Student: The target is an SCP2 domain-containing protein from Bacillus. Its site is a mostly helical surface edged by loops and a short stretch of strand, and a 64-residue minibinder meets it with two helices and an N-terminal loop.

Target sequence: MDKLFARIQRECFERKHLFPILPSNPLTVLFDSNDETWMFSLSKSQMDWKKGTISSPHLHLCGTDEIFRNILLGEERLLTAVKRKDVSIFGSFRLQLQLEAILWLCKEREETVVLGRLG

Starting binder: MDDLENLSKEQWEDSEDFLKGLITKYAVNSIKDGIPDATVEAVMREKFGALADAVMKAARKALN

This is the structural model for those sequences.
């Protein structure tokens, strides 16, 4: 989980065209699995993660470590997994869409990677 | 409404407009950063399908 969050932080802050879709105030997300719970906090200014829970997160995801890994790698869209019932999610639907857009746009594509490195 | 499956039609349409707004901001910033317009459109089509037309129209308008 640590490496996955660190990758998202690098992509979001190195790819400045992602900046406008990042939240201005920290968006707190719990990834709650069978084995462990991770808190991920993201904003325009910083991203933080830690093992453990917090009270009153903006979004609370319940699923498996495997499905969370696929979502964080951008190999599957968050809301596709929710619709398929592989993930349960609680929180504002607008924030769910914002998180999905960030994670889905963060995924490296060969065309996007080439332009990001050249531009 | 915390459950995606129980969204009303009105909430779903409002949420789609919100999503269009977010990815339009991404498209505008990408073009301002020097990524070719056609490349941004291709990424929008690949990732968001039919929404790409509305997004690129809005982004081009915002840049004028």

How do they fit together?

Tutor: All structures and effects here are model predictions, untested by experiment. The binder's N-terminal loop lies by target F93. Helix 1 runs from there past target R94 to K16 and H17, while helix 2 meets target W104, L105 and R109.

Student: The first variant is Y26S+A42R. Binder Y26, in helix 1, rests against target H17, L18 and L105, while A42, in helix 2, has no regular partner. What happens?

Tutor: The predicted effect is negative, and the binder cannot be placed reliably. Serine probably leaves empty the space the ring fills, though the arginine may contribute. The starting design remains the current lead.

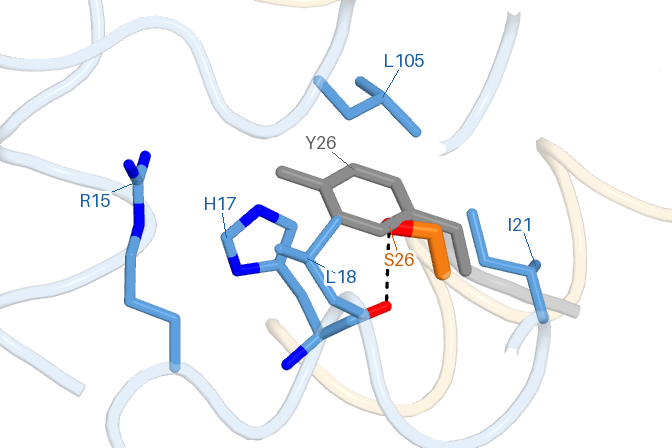
Y26S near target H17, L18 and L105, with the old side chain gray, the new one orange and target residues blue. In every panel, a dashed line is a polar contact in that particular model; a bond that most other predictions lack is treated as absent in the text.

Student: What about D33L? In helix 1, D33 lies against target K16 and forms a salt bridge with it.

Tutor: Its predicted effect is positive, making this the current lead. Leucine touches target K16 and H17, so nonpolar packing may be worth more here than the charge pair. Elsewhere, binder D14 loses its salt bridge to target R94, and binder S30 its packing on target H17.

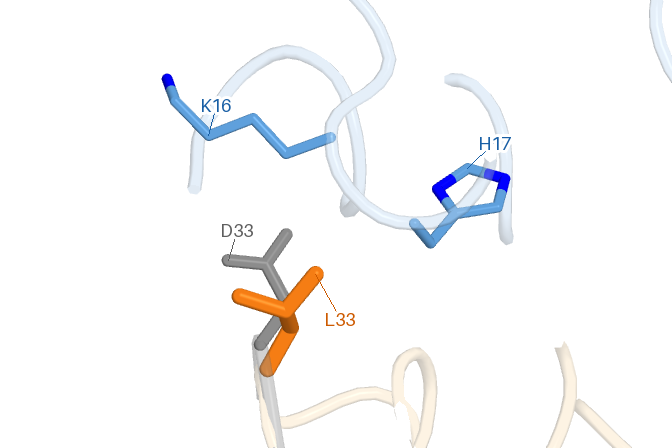
D33L beside target K16 and H17.

Student: In helix 2, K47 leans on target W104 and makes backbone-mediated hydrogen bonds with it. How does K47E fare?

Tutor: The predicted effect is negative, with no dependable binding pose. Reversing the charge near target E108 could cause repulsion, but there are no contacts to confirm that.

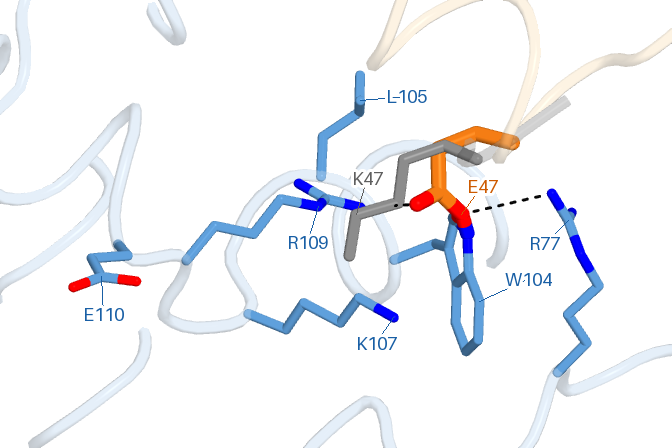
K47E with target R77, W104, K107 and R109.

Student: Next is M1N+N29K. Binder M1 has no consistent contact. N29, in helix 1, touches target P20 and hydrogen-bonds to the backbone of target K16.

Tutor: This pair has a positive predicted effect, and both substitutions carry forward. Binder N1 finds no steady partner, while K29 trades the hydrogen bond for packing along target K16, H17 and P20. Binder Y26 and S30 gain hydrogen bonds to target E108 and H17, respectively, and binder F18 reaches target L97. Lysine's long hydrocarbon stem is a plausible cause, although neither substitution is seen alone.

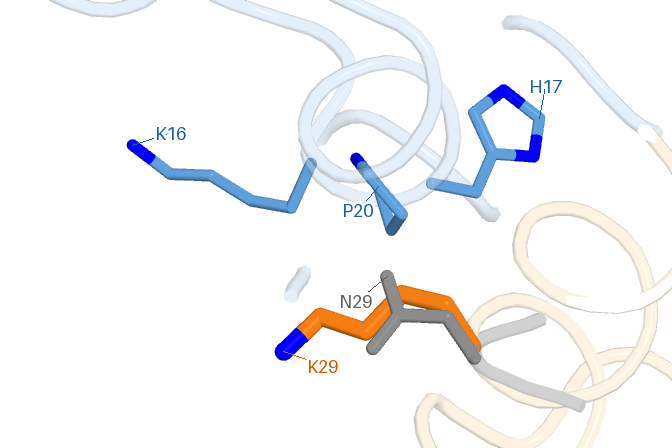
N29K alongside target K16, H17 and P20.

Student: And E16Q? Binder E16, in helix 1, has no steady contact with the target.

Tutor: The predicted effect is positive, so E16Q joins the current lead. Glutamine has no regular partner either, and the contacts leave the gain unexplained.

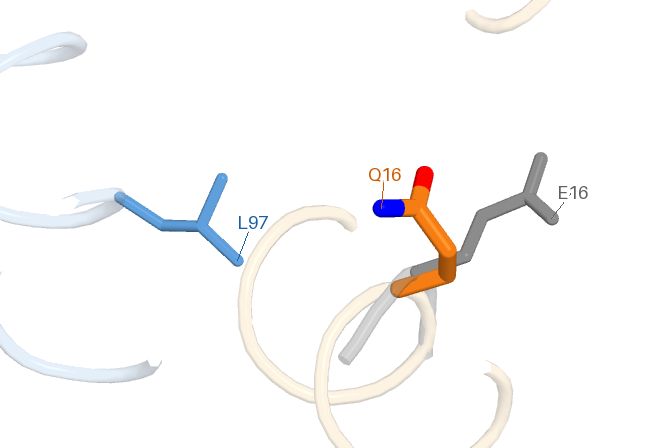
E16Q shown with target L97.

Student: Binder K47 now packs against target W104 and E108, with hydrogen bonds from its backbone to target R77 and W104, and from its side chain to the target backbone at W104 and K107. What does K47Y do?

Tutor: It has a negative predicted effect. Tyrosine settles against target R77, E100, A101 and W104 and bonds to the A101 backbone, but the hydrogen bonds to W104 and K107 disappear. Binder F48 also loses target W104, and binder Y26 its bond to target E108. The ring's new contacts seem a poor trade for lysine's network.

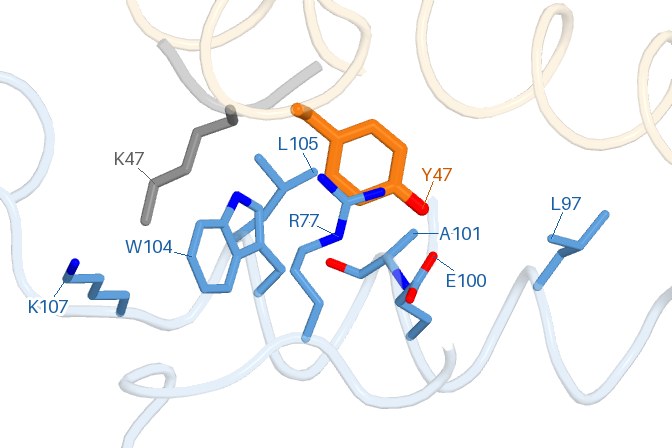
K47Y among target R77, E100, A101 and W104.

Student: K29A+K47R changes both the lysine along target K16, H17 and P20 and the one bonded to target W104 and K107. What is the result?

Tutor: A strongly negative predicted effect. Alanine keeps target H17 and P20 but loses K16. Arginine stays on target W104, lacks the side-chain bonds to the target backbone, and sits near the like charge of target R109. Either substitution could be responsible.

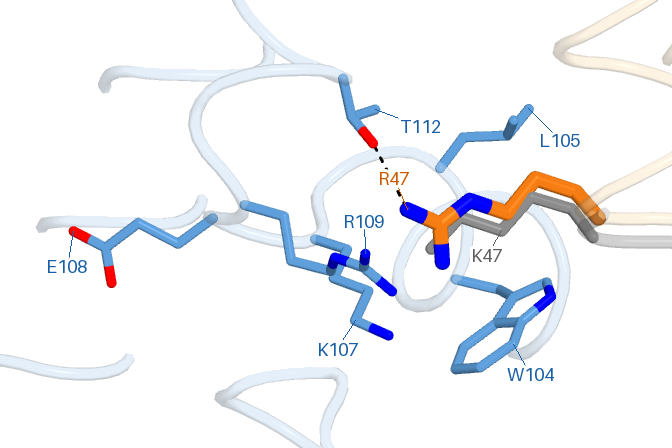
K47R near target W104, K107, E108 and R109.

Student: How about T39E? T39, in helix 2, only grazes target E111 and T112.

Tutor: Here the predicted effect is negative. Glutamate just brushes target V114, and binder Y26 and V43 lose their hydrogen bond and packing, respectively, with target E108. Another acid may be unwelcome beside this glutamate-rich stretch.

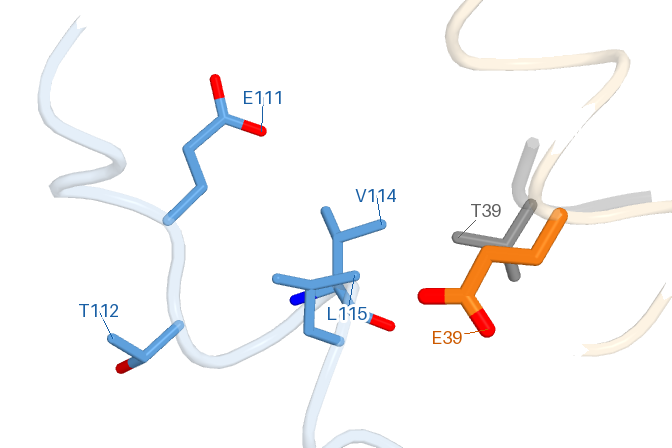
T39E with target E111, T112 and V114.

Student: F18Q+K25V alters helix 1, where F18 lies against target R94 and Q98, and K25 skims target P20.

Tutor: The predicted effect is negative by a wide margin, and no trustworthy pose emerges. Glutamine may be unable to replace a flat ring lying against those long side chains. Valine also suits helices less well than lysine, so the cause is unresolved.

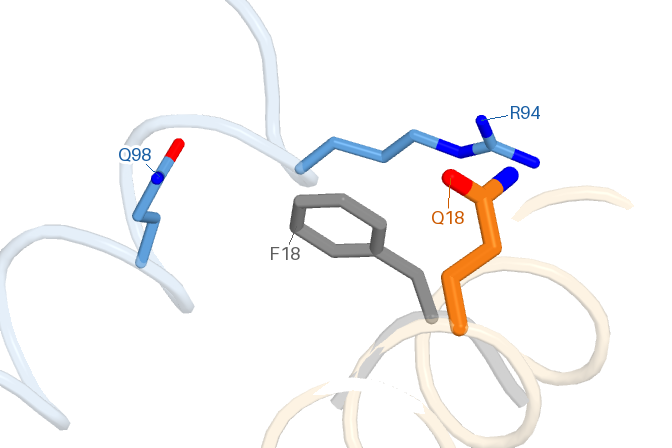
F18Q, overlaid on the earlier design's pose, with target R94 and Q98.

Student: What of N1R+K29H? Binder N1 lightly touches target F90, and binder K29 still spans target K16, H17 and P20.

Tutor: Their joint predicted effect is negative. Arginine has no stable contact. Histidine keeps target H17 and P20 but exchanges packing on K16 for a bond to its backbone, and binder S30 loses its bond to target H17. This resembles the earlier asparagine arrangement, suggesting that lysine fits better, though N1R may matter too.

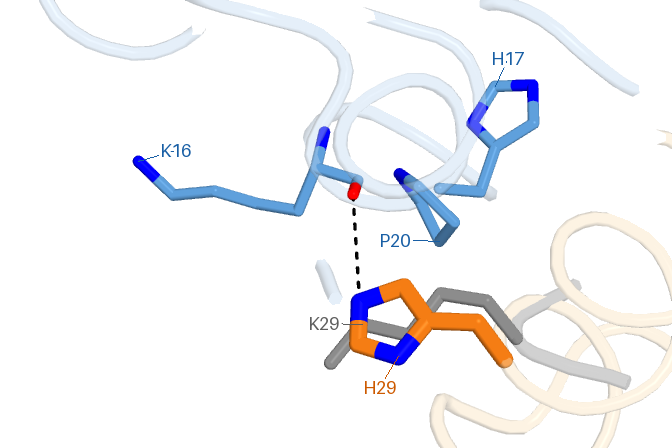
K29H beside target K16, H17 and P20.

Student: Consider L4K+L33K. In the binder's loop, L4 contacts target K83 and F93, while binder L33 contacts target K16, H17 and G119.

Tutor: That variant's predicted effect is negative. Binder K4 has no lasting contact, K33 retains only target K16 and H17, and binder E46 loses its salt bridge to target R109. Both substitutions put positive charge where leucine meets a target lysine, which may explain the result.

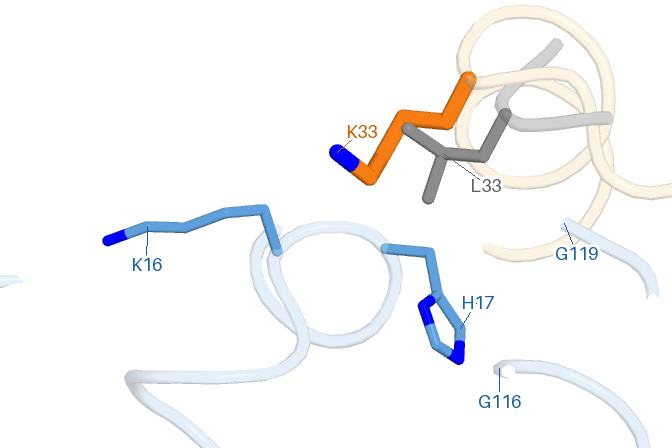
L33K with target K16, H17 and G119.

Student: And F18I+E46L? Binder F18 covers target R94 and Q98, and E46, in helix 2, pairs with target R109.

Tutor: The predicted effect is large and negative. Isoleucine touches target R94 and L97, missing Q98, while leucine cannot form the salt bridge and merely skims target E110 and V114. Binder Y26 also loses its bond to target E108. The cost could come from losing the ring, the charge pair or both.

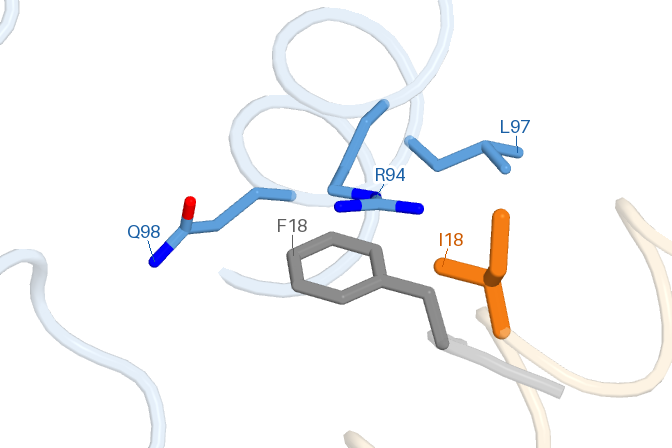
F18I near target R94, L97 and Q98.

Student: What does K47F do, given that lysine's bonds to the target backbone at W104 and K107?

Tutor: Its predicted effect is strongly negative. Phenylalanine lies against target R77, E100, A101 and W104, as tyrosine does, but its side chain cannot hydrogen-bond. That may be why the loss is larger, and it suggests that this position needs more than packing.

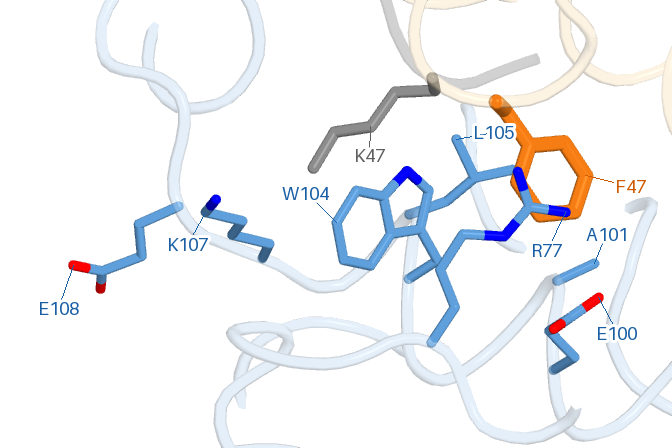
K47F among target R77, E100, A101 and W104.

Student: Next comes D3Q+S15G. In the binder's loop, D3 grazes target G91 and Q96. In helix 1, S15 rests on target F93.

Tutor: The predicted effect is strongly positive, and this becomes the current lead. The new residues touch little: Q3 brushes target I89 and F90, and G15 brushes target F93 and L97. However, binder N1 now packs against target F90 and bonds to the backbone of target G91, while binder D2 pairs backbone to backbone with that glycine. Removing a charge, making room near target F93, or both may let the loop settle.

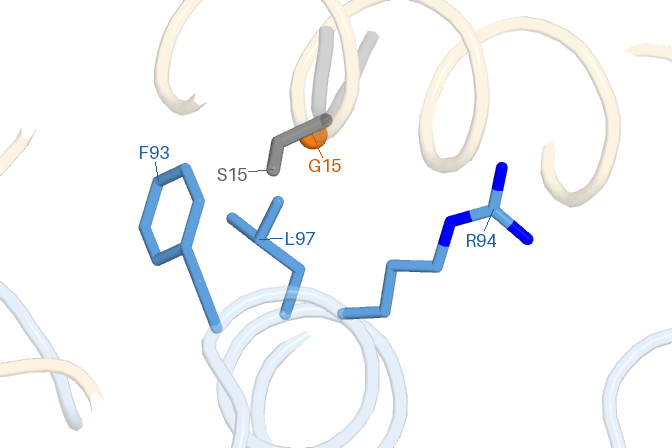
S15G with target F93, R94 and L97.

Student: How does S30A+K47R compare? S30, in helix 1, hydrogen-bonds to target H17, and binder K47 retains its network around target W104 and K107.

Tutor: It has a large negative predicted effect. Alanine touches target H17 without the hydrogen bond. Arginine gains a salt bridge to target E108 but loses the bonds to target R77 and K107, and binder F48 leaves target W104. The added charge pair apparently cannot offset the combined losses.

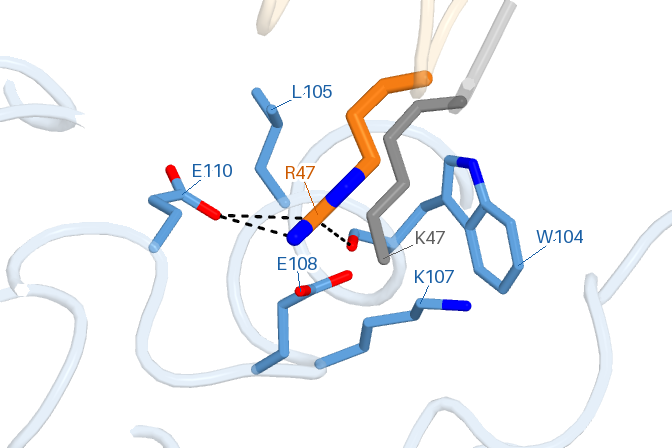
K47R beside target W104, L105, K107 and E108.

Student: And Q3G+K47R? Binder Q3 lightly contacts target I89 and F90, and K47 has the same partners as before.

Tutor: The predicted effect is negative. Glycine has no regular contact, and binder N1 and D2 lose their bonds to target G91, perhaps because the loop is more flexible. Arginine lies against target W104, L105 and the like-charged K107, without lysine's side-chain bonds. Every variant containing K47R falls behind, but each carries another substitution too.

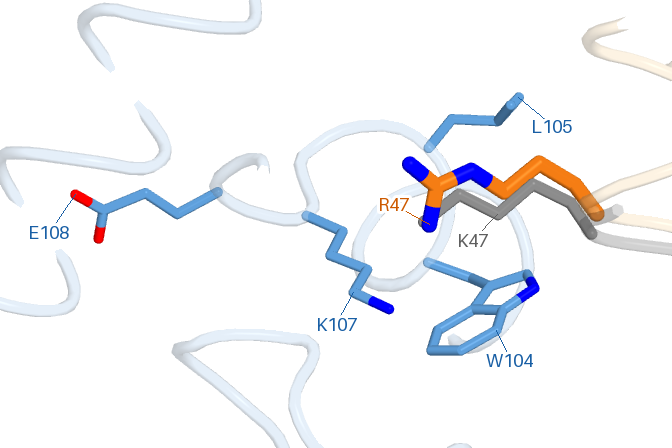
K47R with target W104, L105 and K107.

Student: N1I+L4I changes the loop. Binder N1 touches target F90 and bonds to target G91, while binder L4 sits against target L79, V82 and F93.

Tutor: Together they have a negative predicted effect. Binder I1 touches target S88 and F90, but both it and binder D2 lack the bonds to target G91. Binder I4 keeps target L79 and V82 and loses F93. Shape and hydrogen bonding seem to matter here beyond hydrophobicity.

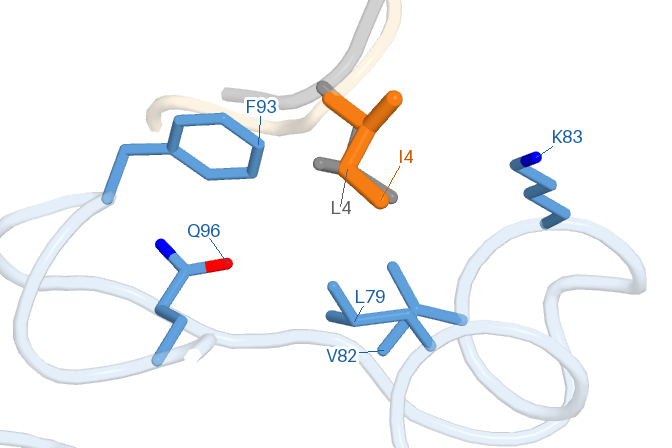
L4I near target L79, V82 and F93.

Student: What about D2E? Binder D2 lies against target S92 and F93, with backbone-mediated hydrogen bonds to target G91, F93 and Q96.

Tutor: The predicted effect is roughly neutral, so the current lead keeps D2. Glutamate makes the same contacts, probably because it preserves the charge and much of the bonding uses the binder's backbone.

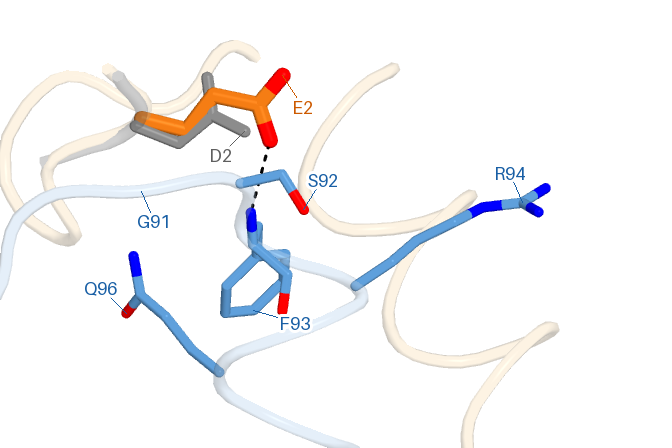
D2E with target G91, S92, F93 and Q96.

Student: Which design is best overall?

Tutor: The one carrying M1N+D3Q+S15G+E16Q+N29K+D33L. Relative to the start, the predicted effect is strongly positive, and its interface is modelled with confidence.

Final binder: NDQLENLSKEQWEDGQDFLKGLITKYAVKSIKLGIPDATVEAVMREKFGALADAVMKAARKALN

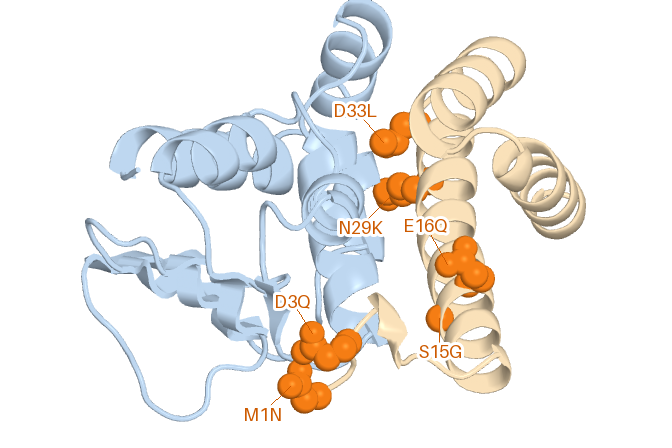
The final complex, with the target pale blue, the binder pale orange and side chains that differ from the start as orange spheres.

Student: So what does this target want from a binder?

Tutor: The predictions favor an N-terminal loop hydrogen-bonded to target G91, with asparagine at binder position 1, either acidic residue at 2, and leucine at 4 against target L79, V82 and F93. They also favor binder Q3 and G15 as a pair, and Q16, although these touch little.

Along helix 1, they favor aromatic rings at 18, against target R94 and Q98, and at 26, where tyrosine covers target H17, L18 and L105 and bonds to E108. Around target K16 and H17, the preferred binder residues are a long K29, a hydrogen-bonding S30 and a nonpolar L33. In helix 2, they are an acidic E46 facing target R109 and a K47 that reaches the target backbone at W104 and K107.

Single substitutions argue against glutamate or aromatic rings at binder position 47, and glutamate at 39. Paired ones argue, less directly, against arginine at 47, lysines at 4 and 33, and removing the rings at 18 and 26.